The target is a bacterial acyl-CoA thioesterase.

Target sequence: MKSPIYSHKIKTRYAETDKMGFIHHSVYLIYLEEARTLLWESIGYPYYKMEEEGYFVVVLSTNLEYKKPSFYGDILRIDILKIEDNGITFDYYYSIYNETKNYLSVFAKTRHAFLNSEKKLIRIPKNINEIVKKFI

Starting nanobody, with residues numbered sequentially along the chain: QVQLQESGGGLVQPGGSLRLSCIASGRTLSVYRMGWFRQVPGKERTFVSGILSLSGIPYYVNSVKGRFTISRDRAKNTVYLQMNSLKPEDTAVYYCAAKEVLQIGYYWGQGTQVTVSS

Predicted starting complex, target first:
């Protein structure tokens, strides 16, 4: 069993739930965004540094598979499982495990690309690509 | 669709403290990070500190670590920057910023002037 690239735990709050008590499906996108942000902060190359250098990450697509719901007060572990370099695009793979109830809650994939300051699509910057390759 | 209103700037002596506030309004559900940038005349805006919306985890540029503390009050949709041990080089216009998921750019407040001089 391979270790995730990055893991982050969060306790869910009432404001994140819908009227049925389920965590609203759109909130999971924010969990994923926070996990990516924390990963790059932990590497020492945070998003704000990339942006100062003229590199902007955009999300091209998201795919989430909601296996089992999570509820207010649950402890969730967001795992970034791997990063795949596809040349111009790169993909993150995630799982969200419900530690309170002991099950896989969500399986997710997001696809990304870089833009320059003129909002034009560019290949992954070389220095960033070297970092990404270490996670293969 | 997100409006940001800063307050709390002013004139303070070196070694002093100020607390900035930023109230967010509008469609804030998809905002995943908020923070502060600052700008001195003739230079680009630079990052100061940020806070993640759901986890509340703060992060800082090295030059302010240990002196500045970012926090939030979710009930008031407000982010605070407590600035202690202020130095003349902290003099700048401070801007609140917010970023939504799937957005490239930031929403910006109007800025609040912080001046540190004796």
């Amino acid at each position: 069993m391979k270790s995730p690239i990055y893991s982050h735990k969060i306790k869910t709050r009432y404001a994140e739930t819908d009227k049925m008590g389920f965590i609203h499906h759109s909130v999971y996108l924010i969990y994923l965004e926070e996990a990516r942000t924390l990963l790059w902060e932990s590497i020492g190359y945070p998003y704000y540094k990339m942006e100062e250098e003229g590199y902007f990450v955009v999300v091209l697509s998201t795919n989430l598979e909601y296996k089992k719901p999570s509820f207010y007060g649950d402890i969730l572990r967001i795992d970034i499982l791997k990063i795949e370099d596809n040349g111009i695009t790169f993909d993150y793979y995630y799982s969200i495990y419900n530690e309170t109830k002991n099950y896989l809650s969500v399986f997710a994939k997001t696809r990304h690309a870089f833009l320059n300051s003129e909002k034009k699509l560019i290949r992954i910057p070389k220095n960033i690509n070297e970092i990404v390759k270490k996670f293969i | 669709q997100v409006q940001l209103q800063e307050s709390g700037g002013g004139l303070v002596q070196p070694g002093g403290s100020l607390r900035l506030s930023c109230i967010a309004s509008g469609r804030t559900l998809s905002v995943y990070r908020m923070g502060w940038f600052r700008q001195v005349p003739g230079k680009e805006r630079t990052f100061v500190s940020g806070i993640l919306s759901l986890s509340g985890i703060p992060y800082y540029v090295n030059s302010v670590k240990g002196r500045f503390t970012i926090s939030r009050d979710r009930a008031k949709n407000t982010v605070y920057l407590q600035m202690n041990s202020l130095k003349p080089e902290d003099t700048a216009v401070y801007y609140c910023a917010a970023k939504e998921v799937l957005q490239i750019g930031y929403y910006w407040g109007q800025g609040t002037q912080v001046t540190v001089s004796s």

All structures and binding outcomes here are computed rather than measured, so experiments could show something different.

For the Y59F variant, the predicted binding affinity improves. The binder's Tyr59, in CDR2, lies against the target's Glu41 and Tyr48. Phe59 keeps the Glu41 contact and exchanges Tyr48 for Leu38. The tyrosine hydroxyl has no hydrogen bond to the target to lose, and a plain aromatic ring probably suits the nonpolar Leu38 better. The gain comes even though the binder's Arg33 loses its salt bridge to the target's Glu51. Y59F is carried forward as the running best.

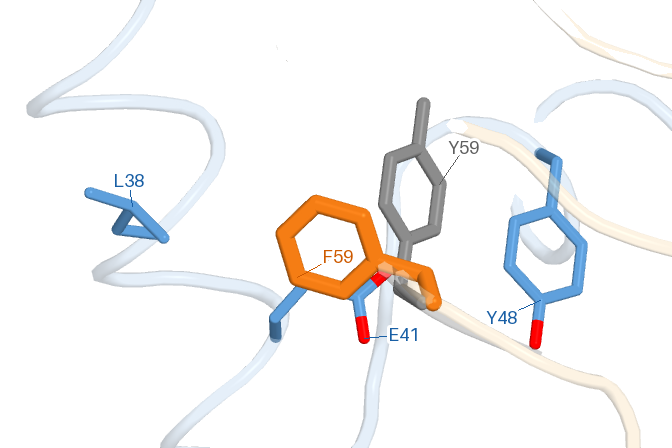
Y59F beside the target's Leu38, Glu41 and Tyr48, with the old side chain in gray, the new one in orange and target residues in blue. These views use one predicted model apiece and draw its polar contacts as dashes; the text follows the consensus of the predictions, so the two can differ.

Once L54F+I57W is in the sequence, the modelled affinity is far lower. In CDR2, Leu54 touches the target's Glu16, Ile30, Tyr31 and Glu34, and its backbone hydrogen-bonds to Arg13 and Glu34. Phe54 reaches Ile10 and Val27, but gives up the Arg13 hydrogen bond and the side-chain contacts with both glutamates. Trp57 meets the target's Leu38 just as Ile57 does, while the binder's Phe59 loses contact with that leucine. Two larger rings may crowd the loop out of position, though their effects cannot be separated. Neither change is kept.

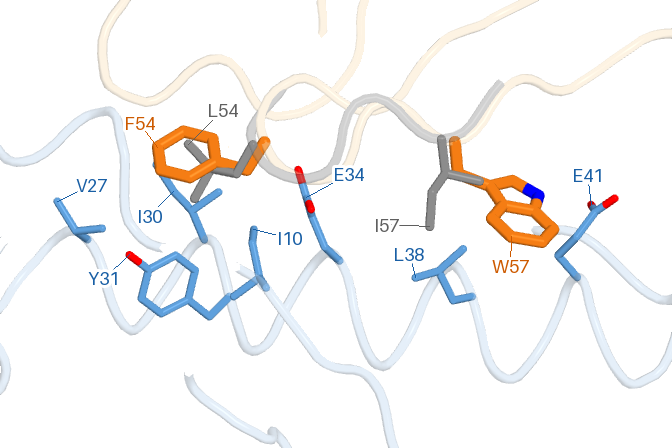
L54F+I57W with the target's Ile10, Val27, Ile30, Tyr31, Glu34, Leu38 and Glu41.

S55P greatly weakens predicted binding. Ser55, in CDR2, hydrogen-bonds to the target's Glu34 through both its backbone and its hydroxyl. With proline there, the model cannot place the binder on the target with confidence, so no new contacts can be read. Proline has neither a backbone NH nor a hydroxyl to offer a carboxylate, and its ring restricts the shape of the loop. Either effect could account for the loss. Ser55 stays.

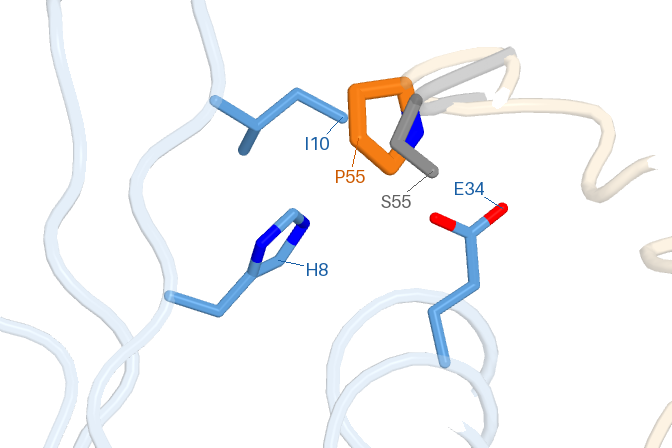
S55P, laid onto the earlier design's pose, with the target's His8, Ile10 and Glu34.

Taken alone, the L54N variant is expected to bind the target less tightly than the running best. Asn54 preserves the backbone hydrogen bonds to the target's Arg13 and Glu34 and still touches Tyr31, but lacks leucine's side-chain contacts with Glu16, Ile30 and Glu34. Its amide finds no hydrogen-bond partner on the target. One plausible cost is that a polar group sheds water in a partly nonpolar spot and gets nothing in return. The change is dropped.

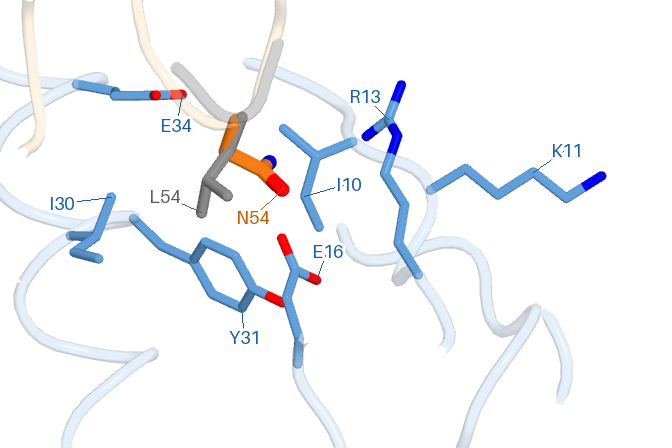
L54N among the target's Ile10, Arg13, Glu16, Ile30, Tyr31 and Glu34.

S55M makes computed binding much weaker. Met55 retains the backbone hydrogen bond to the target's Glu34 and spreads across His8, Ile10, Glu34 and Leu38, while the binder's Phe59 picks up Thr37. However, the serine's hydroxyl bond to Glu34 is gone, and the backbone of the binder's Leu54 lets go of the target's Arg13. The added nonpolar surface appears to be poor compensation for these hydrogen bonds. The running best keeps its serine.

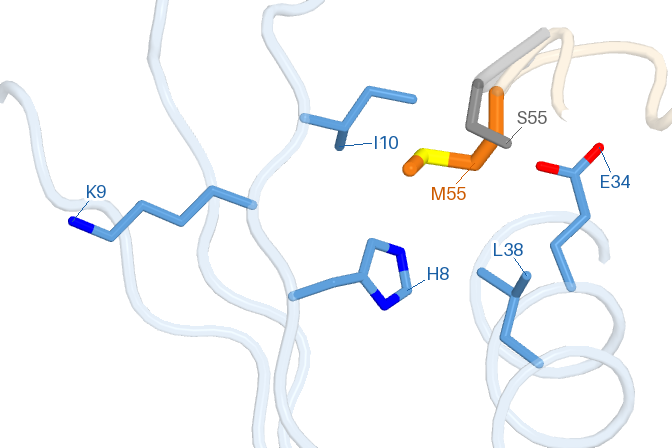
S55M near the target's His8, Ile10, Glu34 and Leu38.

When you put S30L+G56D into the binder, predicted affinity for the target rises. In CDR1, Ser30 only grazes the target's Ile30, whereas Leu30 rests against Ser26. In CDR2, Gly56 has no lasting contact, whereas Asp56 forms a salt bridge with the target's Arg13. That arginine also lies near the binder's Arg74, so a negative charge may ease the repulsion between them. Elsewhere, the binder's Phe59 gains a contact with the target's Thr37, and Val101 in CDR3 gains one with Leu29. Either change or both could be responsible, and the pair joins Y59F in the running best.

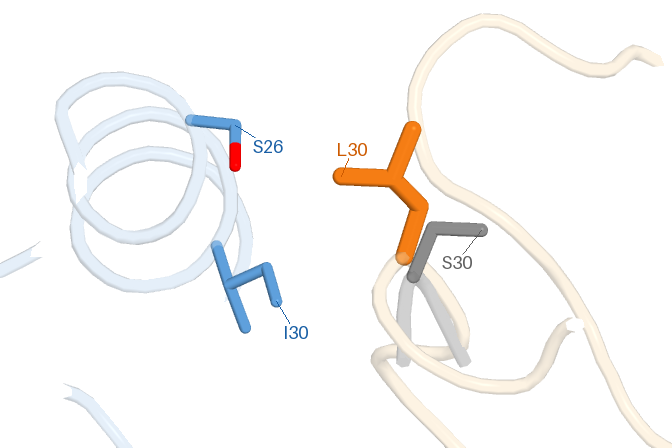
S30L beside the target's Ser26 and Ile30.

For the L52I+D56E variant, the modelled binding affinity declines sharply. Leu52, in CDR2, sits against Glu34, Thr37 and Leu38 on a target helix, and Ile52 touches the same residues. Glu56 keeps the negative charge of Asp56, but the salt bridge to the target's Arg13 fades to a marginal contact. The binder's Ser55 gains a hydrogen bond to the target's His8. The longer acid may put its carboxylate in the wrong place, and isoleucine's branch near the backbone may fit the helix less well, but this variant cannot apportion the loss. Both changes are discarded.

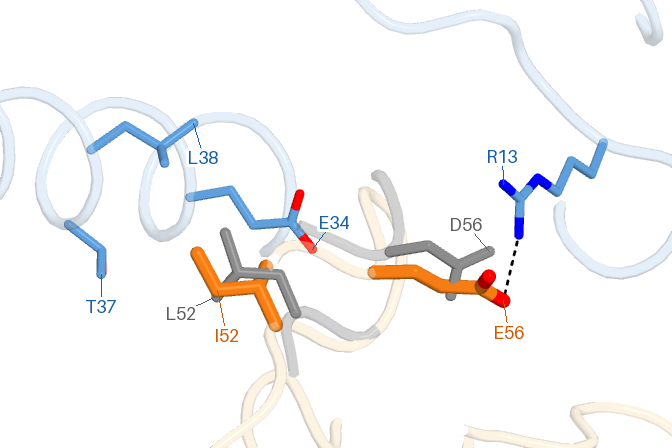
L52I+D56E with the target's Arg13, Glu34, Thr37 and Leu38.

Once I57M is in the sequence, affinity is predicted to be lower. Ile57 and Met57 both lean on the target's Leu38, so the contacts do not explain the difference. Possibly the flexible methionine pays more to hold still than the compact isoleucine, without reaching any new partner. Ile57 remains.

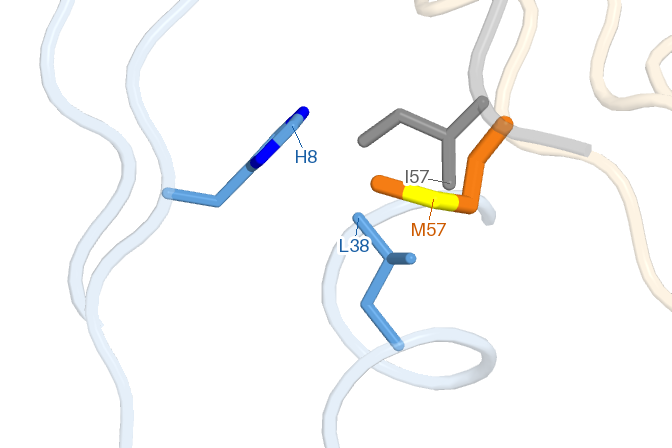
I57M next to the target's His8 and Leu38.

L52S weakens computed binding by a wide margin. Where Leu52 covers the target's Glu34, Thr37 and Leu38, Ser52 just brushes Glu34. The effects spread: the binder's Tyr32 loses its hydrogen bond to the target's Glu33, Val101 loses its contact with the same glutamate, and Leu54 parts from Glu16. New hydrogen bonds, from the binder's Ser53 to Glu34 and Ser55 to His8, do not make up for this. Leucine probably fills a space against the helix and thereby helps seat the surrounding loops. It is retained.

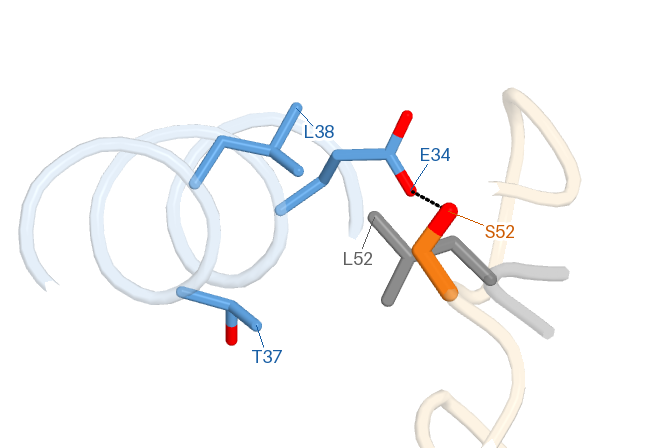
L52S facing the target's Glu34, Thr37 and Leu38.

On its own, the Y106R variant is expected to bind the target about as tightly as the running best. Tyr106, in CDR3, lies against the target's Glu51 and hydrogen-bonds to it. Arg106 replaces this with a salt bridge to the same residue. Both side chains suit a carboxylate, and the added charge attraction may simply balance the lost ring contact, particularly since the binder's Lys99 already pairs with Glu51. The running best keeps Tyr106.

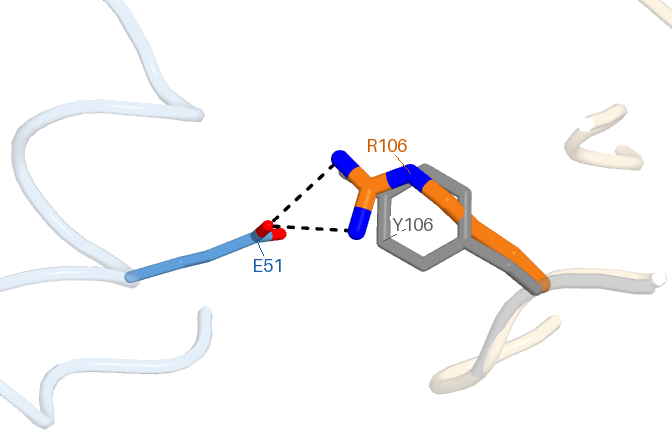
Y106R with the target's Glu51.

S55I makes predicted binding far weaker. Ile55 touches the target's His8, Ile10 and Glu34, but makes neither of the serine's hydrogen bonds to Glu34. Next door, the binder's Asp56 loses its salt bridge with the target's Arg13. As with methionine, a larger nonpolar side chain removes the hydroxyl and disturbs a neighbour's hold on Arg13, which suggests that this part of the loop needs a small hydrogen-bond donor. The change is not kept.

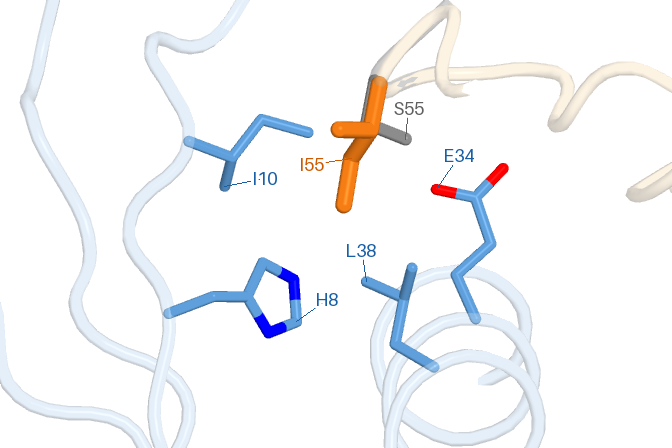
S55I among the target's His8, Ile10, Glu34 and Leu38.

When you put L54I+S55I into the binder, modelled affinity for the target falls steeply. Ile54 keeps all of leucine's partners and backbone hydrogen bonds, and adds the target's Ile10. Ile55 meets His8, Ile10 and Leu38, and this time holds the backbone bond to Glu34, though it still has no hydroxyl. The binder's Tyr32 gains a contact with the target's Glu34, but the salt bridge from Asp56 to Arg13 again disappears. S55I causes a large predicted loss by itself, so little can be concluded about L54I except that it does not rescue it. The running best is unchanged.

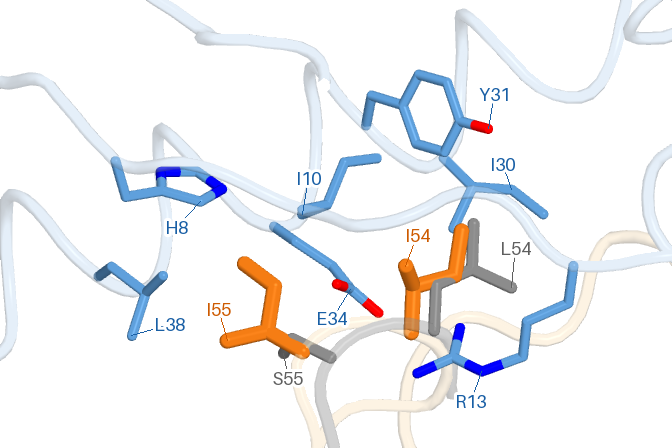
L54I+S55I with the target's His8, Ile10, Arg13, Ile30, Tyr31, Glu34 and Leu38.

For the L52V variant, the computed binding affinity drops a long way. Val52 still touches the target's Glu34 but falls short of Thr37 and Leu38. The binder's Leu54 also loses the target's Glu16, and both Asp56 and Arg74 lose their contacts with Arg13, including the salt bridge. Being nonpolar is apparently not enough here. Together with the serine and isoleucine variants, this suggests that leucine's length and shape both matter, although the isoleucine came with another change. Leu52 stays.

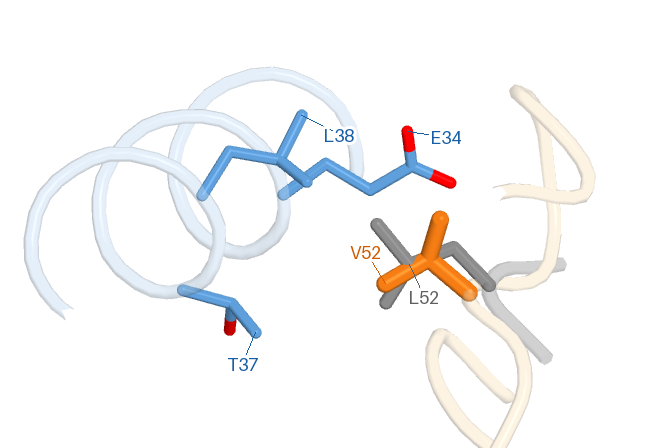
L52V facing the target's Glu34, Thr37 and Leu38.

Once L54A is in the sequence, predicted affinity is higher. Ala54 keeps the backbone hydrogen bonds to the target's Arg13 and Glu34 and the contact with Tyr31. It gives up leucine's side-chain contacts with Glu16, Ile30 and Glu34, and the binder's Phe59 loses Thr37. The contacts alone do not explain the gain, especially as Asn54 has the same partners and lowers predicted affinity in an earlier background. The backbone may do the essential work here, with a methyl group letting it settle without crowding or an unpaired polar group. L54A enters the running best.

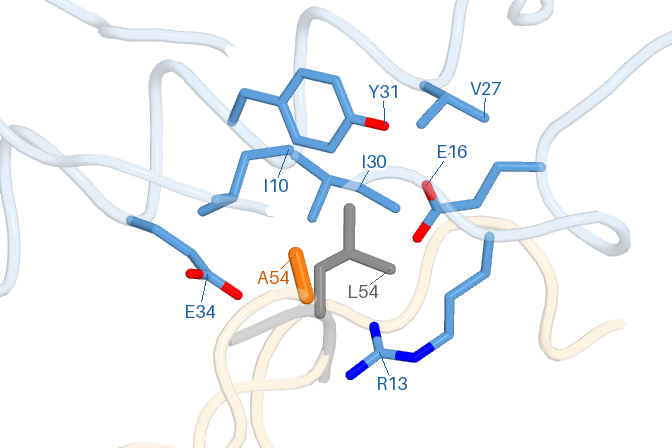
L54A with the target's Ile10, Arg13, Glu16, Val27, Ile30, Tyr31 and Glu34.

A54R weakens modelled binding. Arg54 keeps alanine's backbone hydrogen bonds and Tyr31 contact, extends to the target's Ile10, Glu16 and Ile30, and forms a salt bridge with Glu16. The binder's Phe59 regains the target's Thr37, while Tyr32 loses its contact with the target's Ile30. Fitting a long, charged side chain among nonpolar residues and near the target's Arg13 probably costs more than the salt bridge returns. Ala54 is kept.

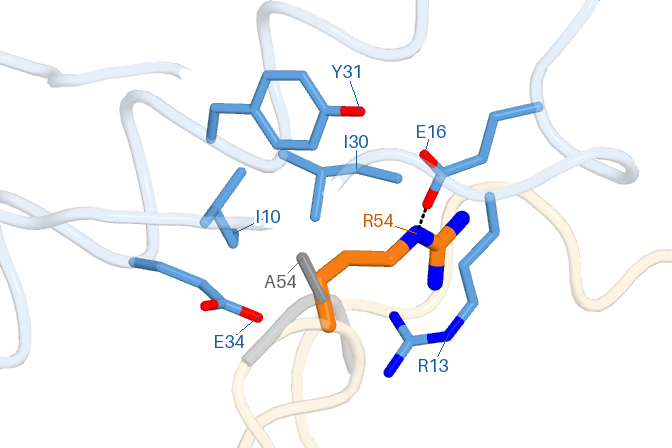
A54R among the target's Ile10, Arg13, Glu16, Ile30, Tyr31 and Glu34.

The best design overall carries S30L+L54A+G56D+Y59F. It is predicted to bind far better than the starting nanobody, and its interface is modelled with confidence.

Final sequence: QVQLQESGGGLVQPGGSLRLSCIASGRTLLVYRMGWFRQVPGKERTFVSGILSASDIPFYVNSVKGRFTISRDRAKNTVYLQMNSLKPEDTAVYYCAAKEVLQIGYYWGQGTQVTVSS

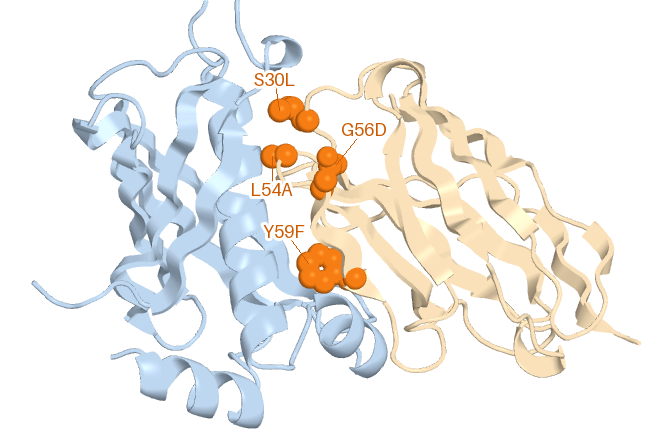
The whole final complex, with the target in pale blue, the binder in pale orange and the side chains that differ from the start as orange spheres.

The predictions favor a binder whose CDR2 fits closely around the target's Glu34, with backbone hydrogen bonds from Ser53, Ala54 and Ser55 and another from the Ser55 hydroxyl. Position 54, whose backbone also holds the target's Arg13, does best with a small nonpolar side chain. Toward the target's Leu38, they favor leucine at 52, isoleucine at 57 and phenylalanine at 59. Aspartate at 56, pairing with Arg13, and leucine at 30, against Ser26, are favored as a pair.

In CDR3, Lys99 and either tyrosine or arginine at 106 supply partners for the target's Glu51. Other contacts persist but are untested: the binder's Tyr32 hydrogen-bonds to the target's Glu33, framework Phe47 meets Tyr48, and the nonpolar Val101, Leu102 and Ile104 cover a surface that includes Leu29, Ile30, Phe56, Val58 and Val59.

The predictions argue against shortening the binder's Leu52, putting proline or a large nonpolar residue at 55, placing asparagine or arginine at 54, or using methionine at 57. L54F+I57W and L52I+D56E are also disfavored as pairs. Additional contacts alone are a poor guide on this target, where the model prefers side chains that fit their space and leave the bonds to Glu34 and Arg13 intact.